A phenylalanine on a helix near the target's N-terminus sits among hydrophobic side chains from all three helices of the starting binder. Elsewhere, the same 63-residue minibinder meets target strands bearing aromatic and polar residues. The target is a NEAT domain-containing protein from Bacillota.

Target sequence: MSKFKRFLAVFLAAAMTLSGASYADDAVPAETAETGTDAVAPISNNYYNTPIARLTNKGNGKMSIYFSITAKYKMKKLGATSVNIYKNGKFYTYFFYSQSGWEDIMAYNTTSMSFTKSYTGSTGASYYVVVAAFAYNGSSEKSEQAITNTINT

Starting binder: DKEIKELMKKMEELVEEAKKESKEDAKEVLKFLKKIKKKVKDEEVRNALRVNIDSIENYLKKQ

The two are predicted to dock like this:
Amino acid sequence: MSKFKRFLAVFLAAAMTLSGASYADDAVPAETAETGTDAVAPISNNYYNTPIARLTNKGNGKMSIYFSITAKYKMKKLGATSVNIYKNGKFYTYFFYSQSGWEDIMAYNTTSMSFTKSYTGSTGASYYVVVAAFAYNGSSEKSEQAITNTINT
Amino acid sequence: DKEIKELMKKMEELVEEAKKESKEDAKEVLKFLKKIKKKVKDEEVRNALRVNIDSIENYLKKQ
């Protein structure tokens, strides 16, 4: 009870700051469905081979974020929806593929893609990156976390 | 965006707290995030939900 109520309070506060949510009439969508997931399970990971994500320390807080993904067939969208920076084991910031300067983390109408992005963090911290790998074939999508090694800056 | 960063931080806190409490709590948070994702239309908010859903699913696979 209290854990669930705490969950709802935190989520409601965050979501009320974001105007895209449509759950205003109900804090917990009761029994609305097991179909809350994208129905990609029947074609589980027939979309791509294991993605690769790697973080390279470049010194002075600078780092290079590498990602590569190879699809099993041509995808309408293939790449990353976001690059998520974790500092000292906690989420710190993110970059979304529609943001200026980050459009190149998503590719279109292709069987493979890769990118290298630069990020400058603080010195004296540990970093790892979670790349939100994504593939869309025109009907269904698949996503997963591609997690880098950890570096110490 | 500032609001999306705050949403990500709050979701991570919730997810990590659920993992610490039990596998069952993590499964409940997973079901709730999936239900909310079905109702959300904003692509950035949907992506924030997707990242945290994938985090819980990855955790549950390793248990």

All structures and outcomes here are computed: a prediction, not an assay, decides each result. Each round makes one mutation in the parent, the best design so far, and only an improvement is carried forward. Mutations are always in the binder.

Round 1 tests Asp25→Gln in helix 2, and the predicted call is that binding is up. The aspartate only grazes target Lys3, and the glutamine has no steady contact. The pose shifts, costing binder Glu21 its salt bridge to Lys3, so the contacts do not explain the gain. Gln25 joins the parent.

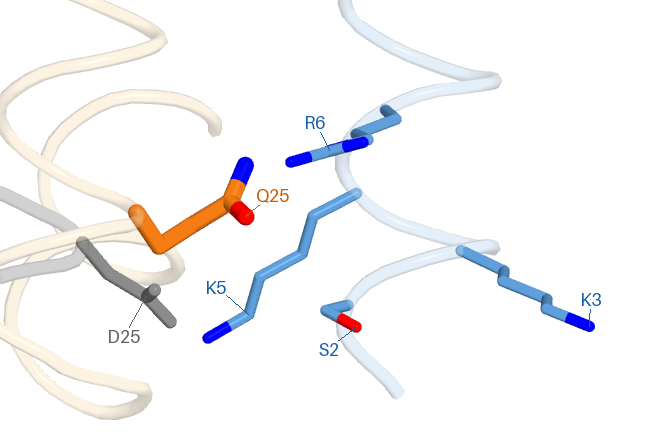
Asp25→Gln near target Lys3, Lys5 and Arg6, with the old side chain gray, the new one orange and target residues blue. Each close-up shows one of several predicted models, with close polar atoms joined by dashes; some don't hold up in repeat predictions, and the text doesn't count them.

Round 2 makes Lys5→Phe in helix 1, and in silico affinity declines relative to the parent. The lysine hydrogen-bonds to target Thr93 and rests on Tyr94. The ring instead lies against Phe91, Tyr92 and Thr93 in a shifted pose, and this packing apparently does not make up for what is lost.

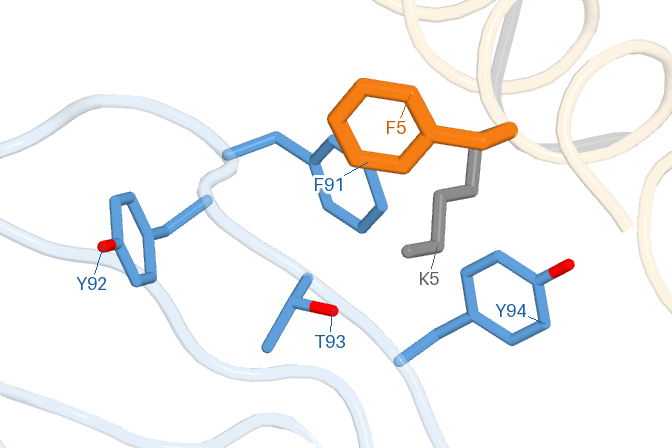
Lys5→Phe beside target Phe91, Tyr92, Thr93 and Tyr94, with the old binder laid onto the new pose.

In round 3, the binder carrying Leu7→Val in helix 1 shows a predicted loss of affinity. The leucine has no steady contact in this parent, while valine meets target Phe11 and Ala15. Contacts alone do not account for the loss, though valine's β-branched shape is generally less suited to a helix.

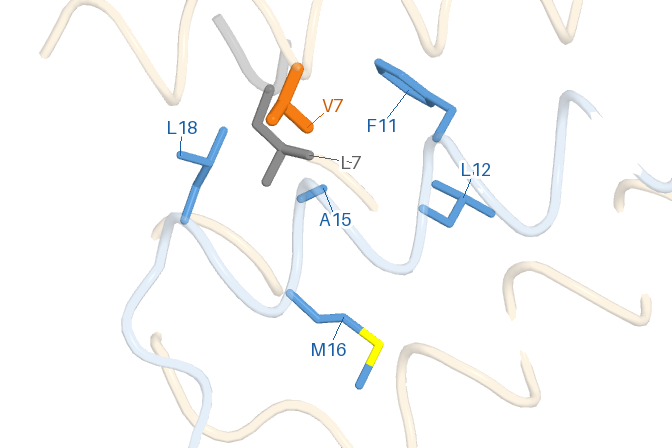
Leu7→Val with target Phe11, Ala15 and Leu18.

In round 4, the modelled effect of Lys10→Ala in helix 1 is favorable. The lysine makes no lasting target contact, and alanine just brushes target Phe11. A small, helix-friendly residue may sit better than a long, charged one beside this hydrophobic surface. Ala10 is kept.

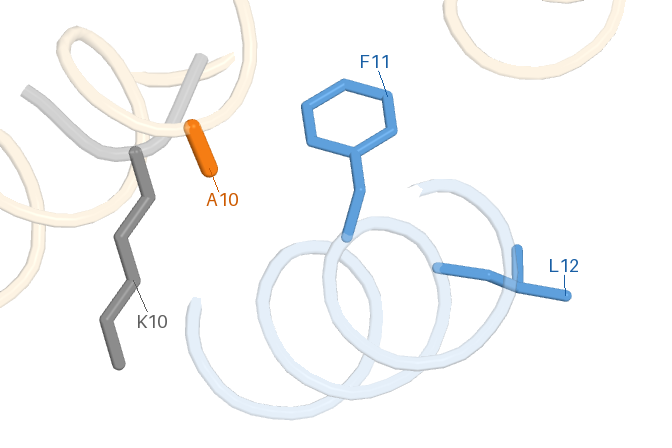
Lys10→Ala near target Phe11 and Leu12.

Round 5 introduces Glu12→Tyr into helix 1, which sharply decreases predicted affinity. The glutamate lies against target Lys90 and Phe91 and hydrogen-bonds to the Phe91 backbone. Tyrosine still touches Phe91 but bonds to Asn84 instead. The pose moves and binder Met8 slips from Phe91 to Tyr94, suggesting that the ring disturbs the surrounding fit.

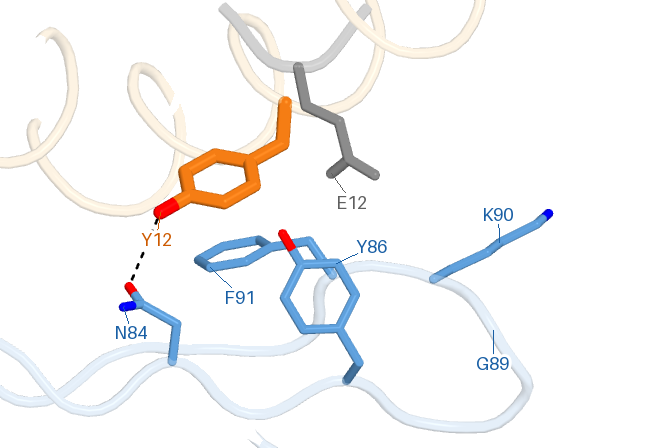
Glu12→Tyr with target Asn84, Tyr86, Lys90 and Phe91.

After Glu43→Arg in helix 3, round 6's mutation, computed affinity is much lower. The glutamate forms a salt bridge with target Lys77, hydrogen-bonds to Tyr97 and lies against both that ring and Phe96. The arginine variant cannot be placed reliably, plausibly because it removes the acidic partner of Lys77 and offers a like charge.

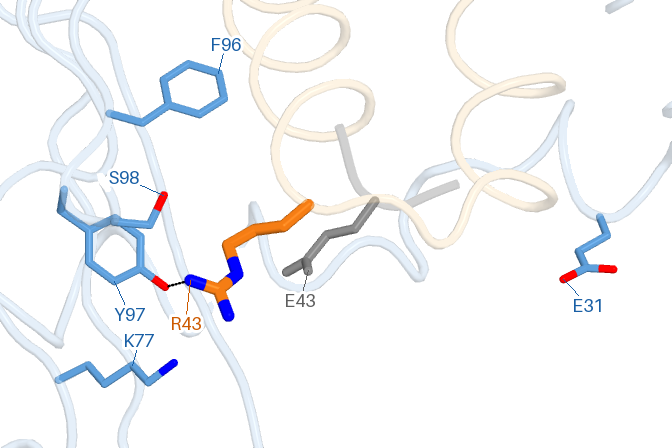
Glu43→Arg with target Lys77, Phe96 and Tyr97.

Round 7 tries Leu7→Phe, and the prediction is that binding is up. In the current parent, leucine touches target Phe11 and Leu18. Phenylalanine keeps both and adds Ala14 and Ala15, whose small side chains probably leave room for a broad ring. The pose shifts, and binder Glu12 trades its hydrogen bond to the Phe91 backbone for one to target Tyr86. The new parent carries Phe7.

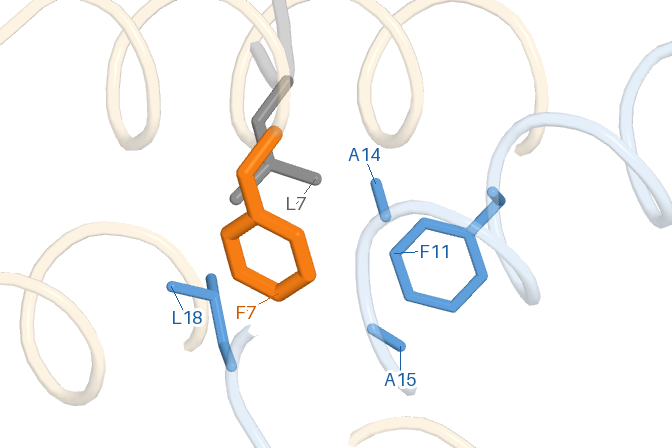
Leu7→Phe with target Phe11, Ala14, Ala15 and Leu18.

Round 8 applies Glu12→Tyr to this parent, and in silico affinity falls steeply. Both side chains contact target Tyr86 and Phe91, but tyrosine gives up the hydrogen bond to Tyr86 for one to Asn84. Binder Arg50 also loses touch with target Phe134. Bonding to Asn84 seems a poor substitute in either background.

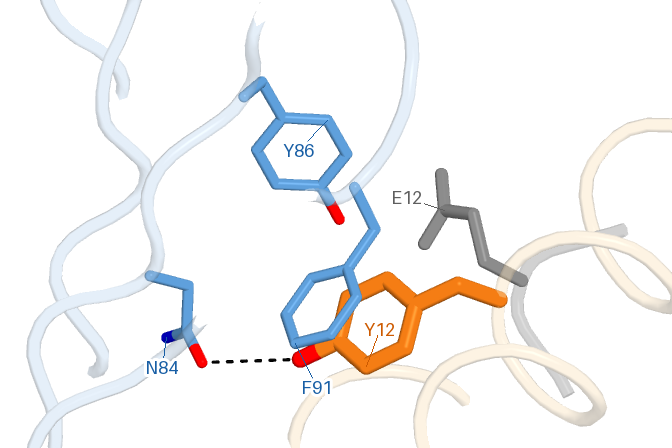
Glu12→Tyr with target Asn84, Tyr86 and Phe91.

In round 9, the binder carrying Lys5→Phe shows a large predicted loss of affinity. Lysine now rests on target Thr93 and Tyr94, whereas the ring rests on Phe91 and Tyr94. The pose shifts, adding polar contacts to target Glu141 and Gln145 but pulling binder Glu13 and Glu17 off target Phe7. A local aromatic contact may come at the expense of the wider fit.

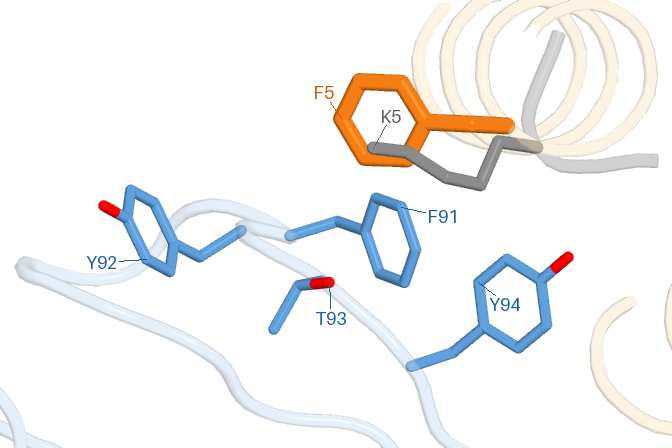
Lys5→Phe with target Phe91, Thr93 and Tyr94.

In round 10, the computed effect of Ile36→Val in helix 2 is detrimental. Isoleucine reaches target Phe11, while valine, one carbon smaller, has no steady contact. Binder Ala10 loses Phe11 too, so the packing around that ring probably loosens.

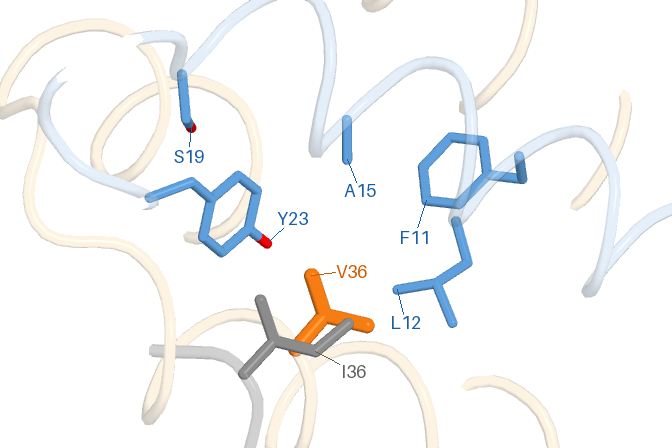
Ile36→Val near target Phe11, Leu12 and Ala15.

Round 11 introduces Val51→Ser into helix 3, greatly decreasing predicted affinity. Valine's hydrogen bond to target Gln145 runs through the backbone, which serine also has, yet the variant has no dependable pose. That contact does not explain the loss, and valine's nonpolar bulk may be what matters.

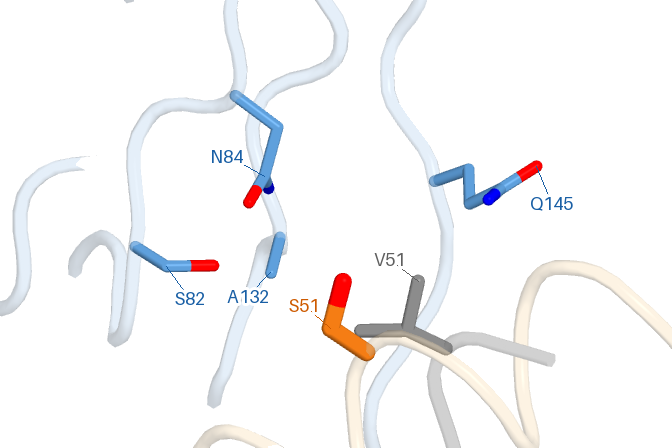
Val51→Ser with target Ser82, Asn84, Ala132 and Gln145.

After round 12's Glu28→Ile in helix 2, modelled affinity is lower. Neither side chain has a steady target contact, but the pose shifts and binder Leu14 leaves target Phe7 and Leu8. The effect appears indirect, a reminder that positions outside the interface can still matter.

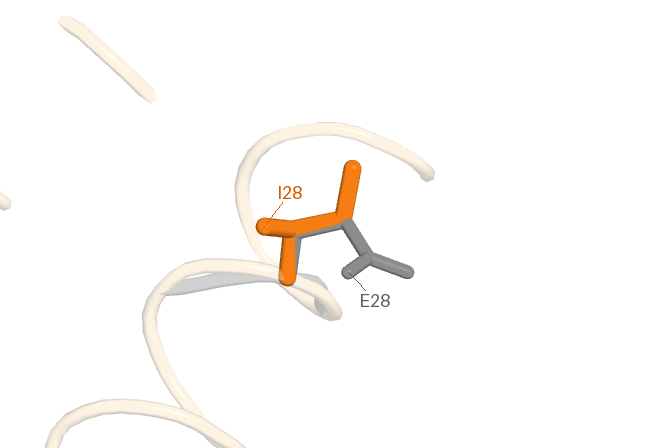
Glu28→Ile, with the old binder laid onto the new pose and no target residue close enough to draw.

For Asn47→Gln in helix 3, round 13 predicts that binding is far down. Asparagine hydrogen-bonds to target Thr81 and Ser82 while leaning on Phe96. Glutamine offers the same amide one methylene farther out, and its pose is uncertain. These hydrogen bonds likely depend on exact reach.

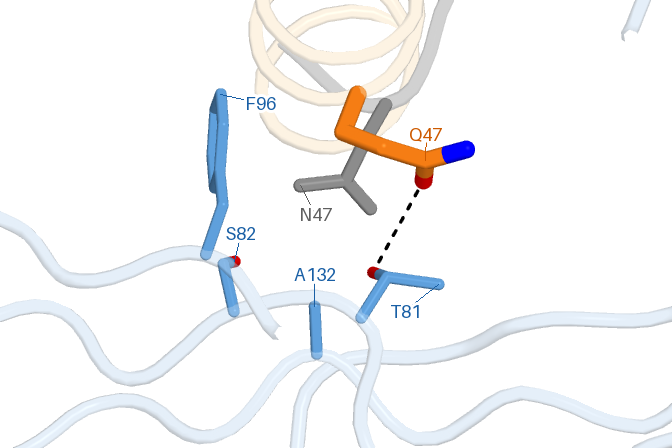
Asn47→Gln with target Thr81, Ser82 and Phe96.

In round 14, the Glu12→Leu variant's in silico affinity drops far below the parent's, with no trustworthy pose. Leucine could in principle cover target Tyr86 and Phe91, but its side chain cannot hydrogen-bond as glutamate does to Tyr86. Taken with tyrosine, this suggests that the position needs a slim side chain with a polar tip.

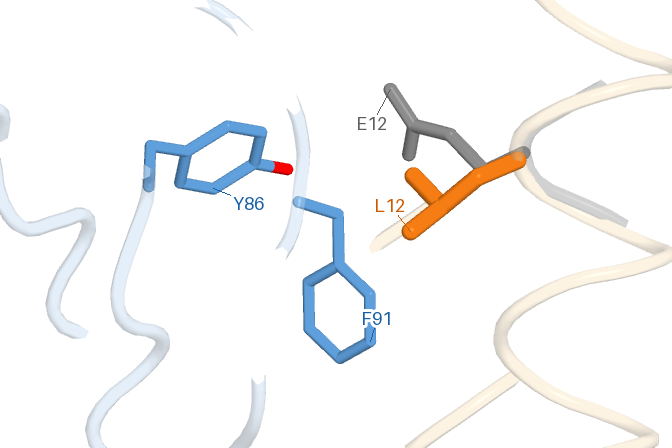
Glu12→Leu with target Tyr86 and Phe91.

In round 15, the binder carrying Met11→Arg in helix 1 shows a severe predicted loss of affinity. Methionine nestles against target Phe11, while the arginine variant settles into no reliable arrangement. Burying a charge in this hydrophobic cluster is the likely cost.

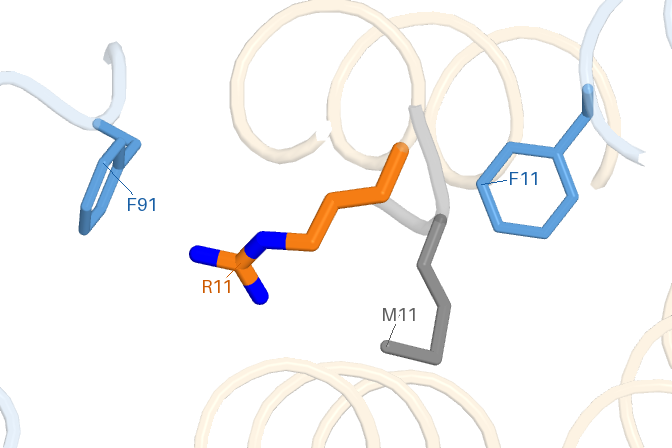
Met11→Arg with target Phe11 and Phe91.

In round 16, the modelled effect of Glu43→Tyr is strongly detrimental, and the pose is unresolved. A ring might seem a match for target Phe96 and Tyr97, but it cannot replace glutamate's salt bridge to Lys77. Since both neutral and positive replacements fare badly, the negative charge itself probably counts.

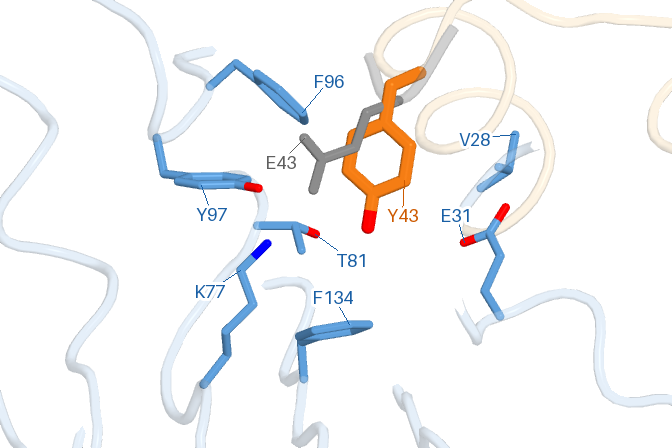
Glu43→Tyr with target Lys77, Phe96 and Tyr97.

Round 17 introduces Phe32→Asn into helix 2, sharply decreasing computed affinity. The phenylalanine covers target Phe11 and Leu12, whereas the small, polar asparagine holds no steady contact. The pose shifts and binder Glu13 and Glu17 leave target Phe7, consistent with the loss of a hydrophobic anchor.

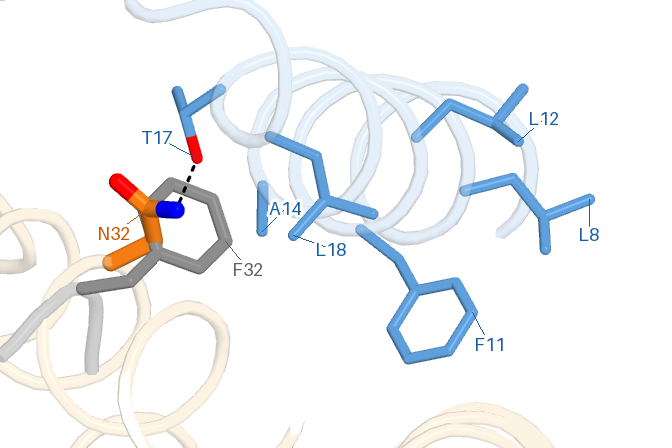
Phe32→Asn with target Leu8, Phe11 and Leu12.

After Lys5→His in round 18, predicted affinity is lower. Histidine keeps lysine's contacts with target Thr93 and Tyr94, adds Phe91 and hydrogen-bonds to the Tyr92 backbone. However, the pose shifts and binder Phe32 loses target Leu12. As with phenylalanine, a ring here seems to gain local contacts while displacing the binder.

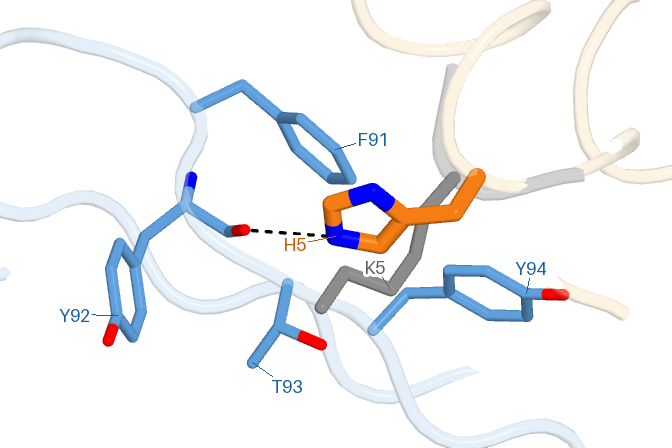
Lys5→His with target Phe91, Tyr92, Thr93 and Tyr94.

The best design is the parent from round 7, combining Asp25→Gln, Lys10→Ala and Leu7→Phe. It is predicted to bind far better than the starting binder, and its interface is modelled with confidence.

Final binder: DKEIKEFMKAMEELVEEAKKESKEQAKEVLKFLKKIKKKVKDEEVRNALRVNIDSIENYLKKQ

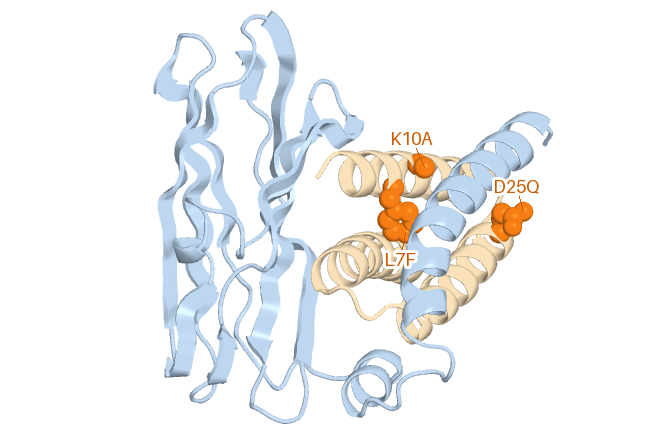
The whole final complex, with the target pale blue, the binder pale orange and the side chains that differ from the start as orange spheres.

For this target, the predictions favor a close hydrophobic wrap around its Phe11. The binder supplies a broad ring at position 7, a small alanine at 10, and the nonpolar Met11, Phe32 and Ile36. They also favor glutamine over aspartate at 25, which in the final model rests on target Phe4.

Along the target's strands and the adjoining loop, the predictions favor precisely placed polar groups: binder Glu12 for Tyr86, Glu43 for Lys77 and Tyr97, and the short amide of Asn47 for Thr81 and Ser82. Binder Lys5, Glu28 and Val51 each fare better than the replacements tried. The changes to avoid are rings at 5, 12 or 43, loss of the acid at 12 or 43, a longer amide at 47, a charge at 11, and smaller side chains at 7, 32, 36 or 51.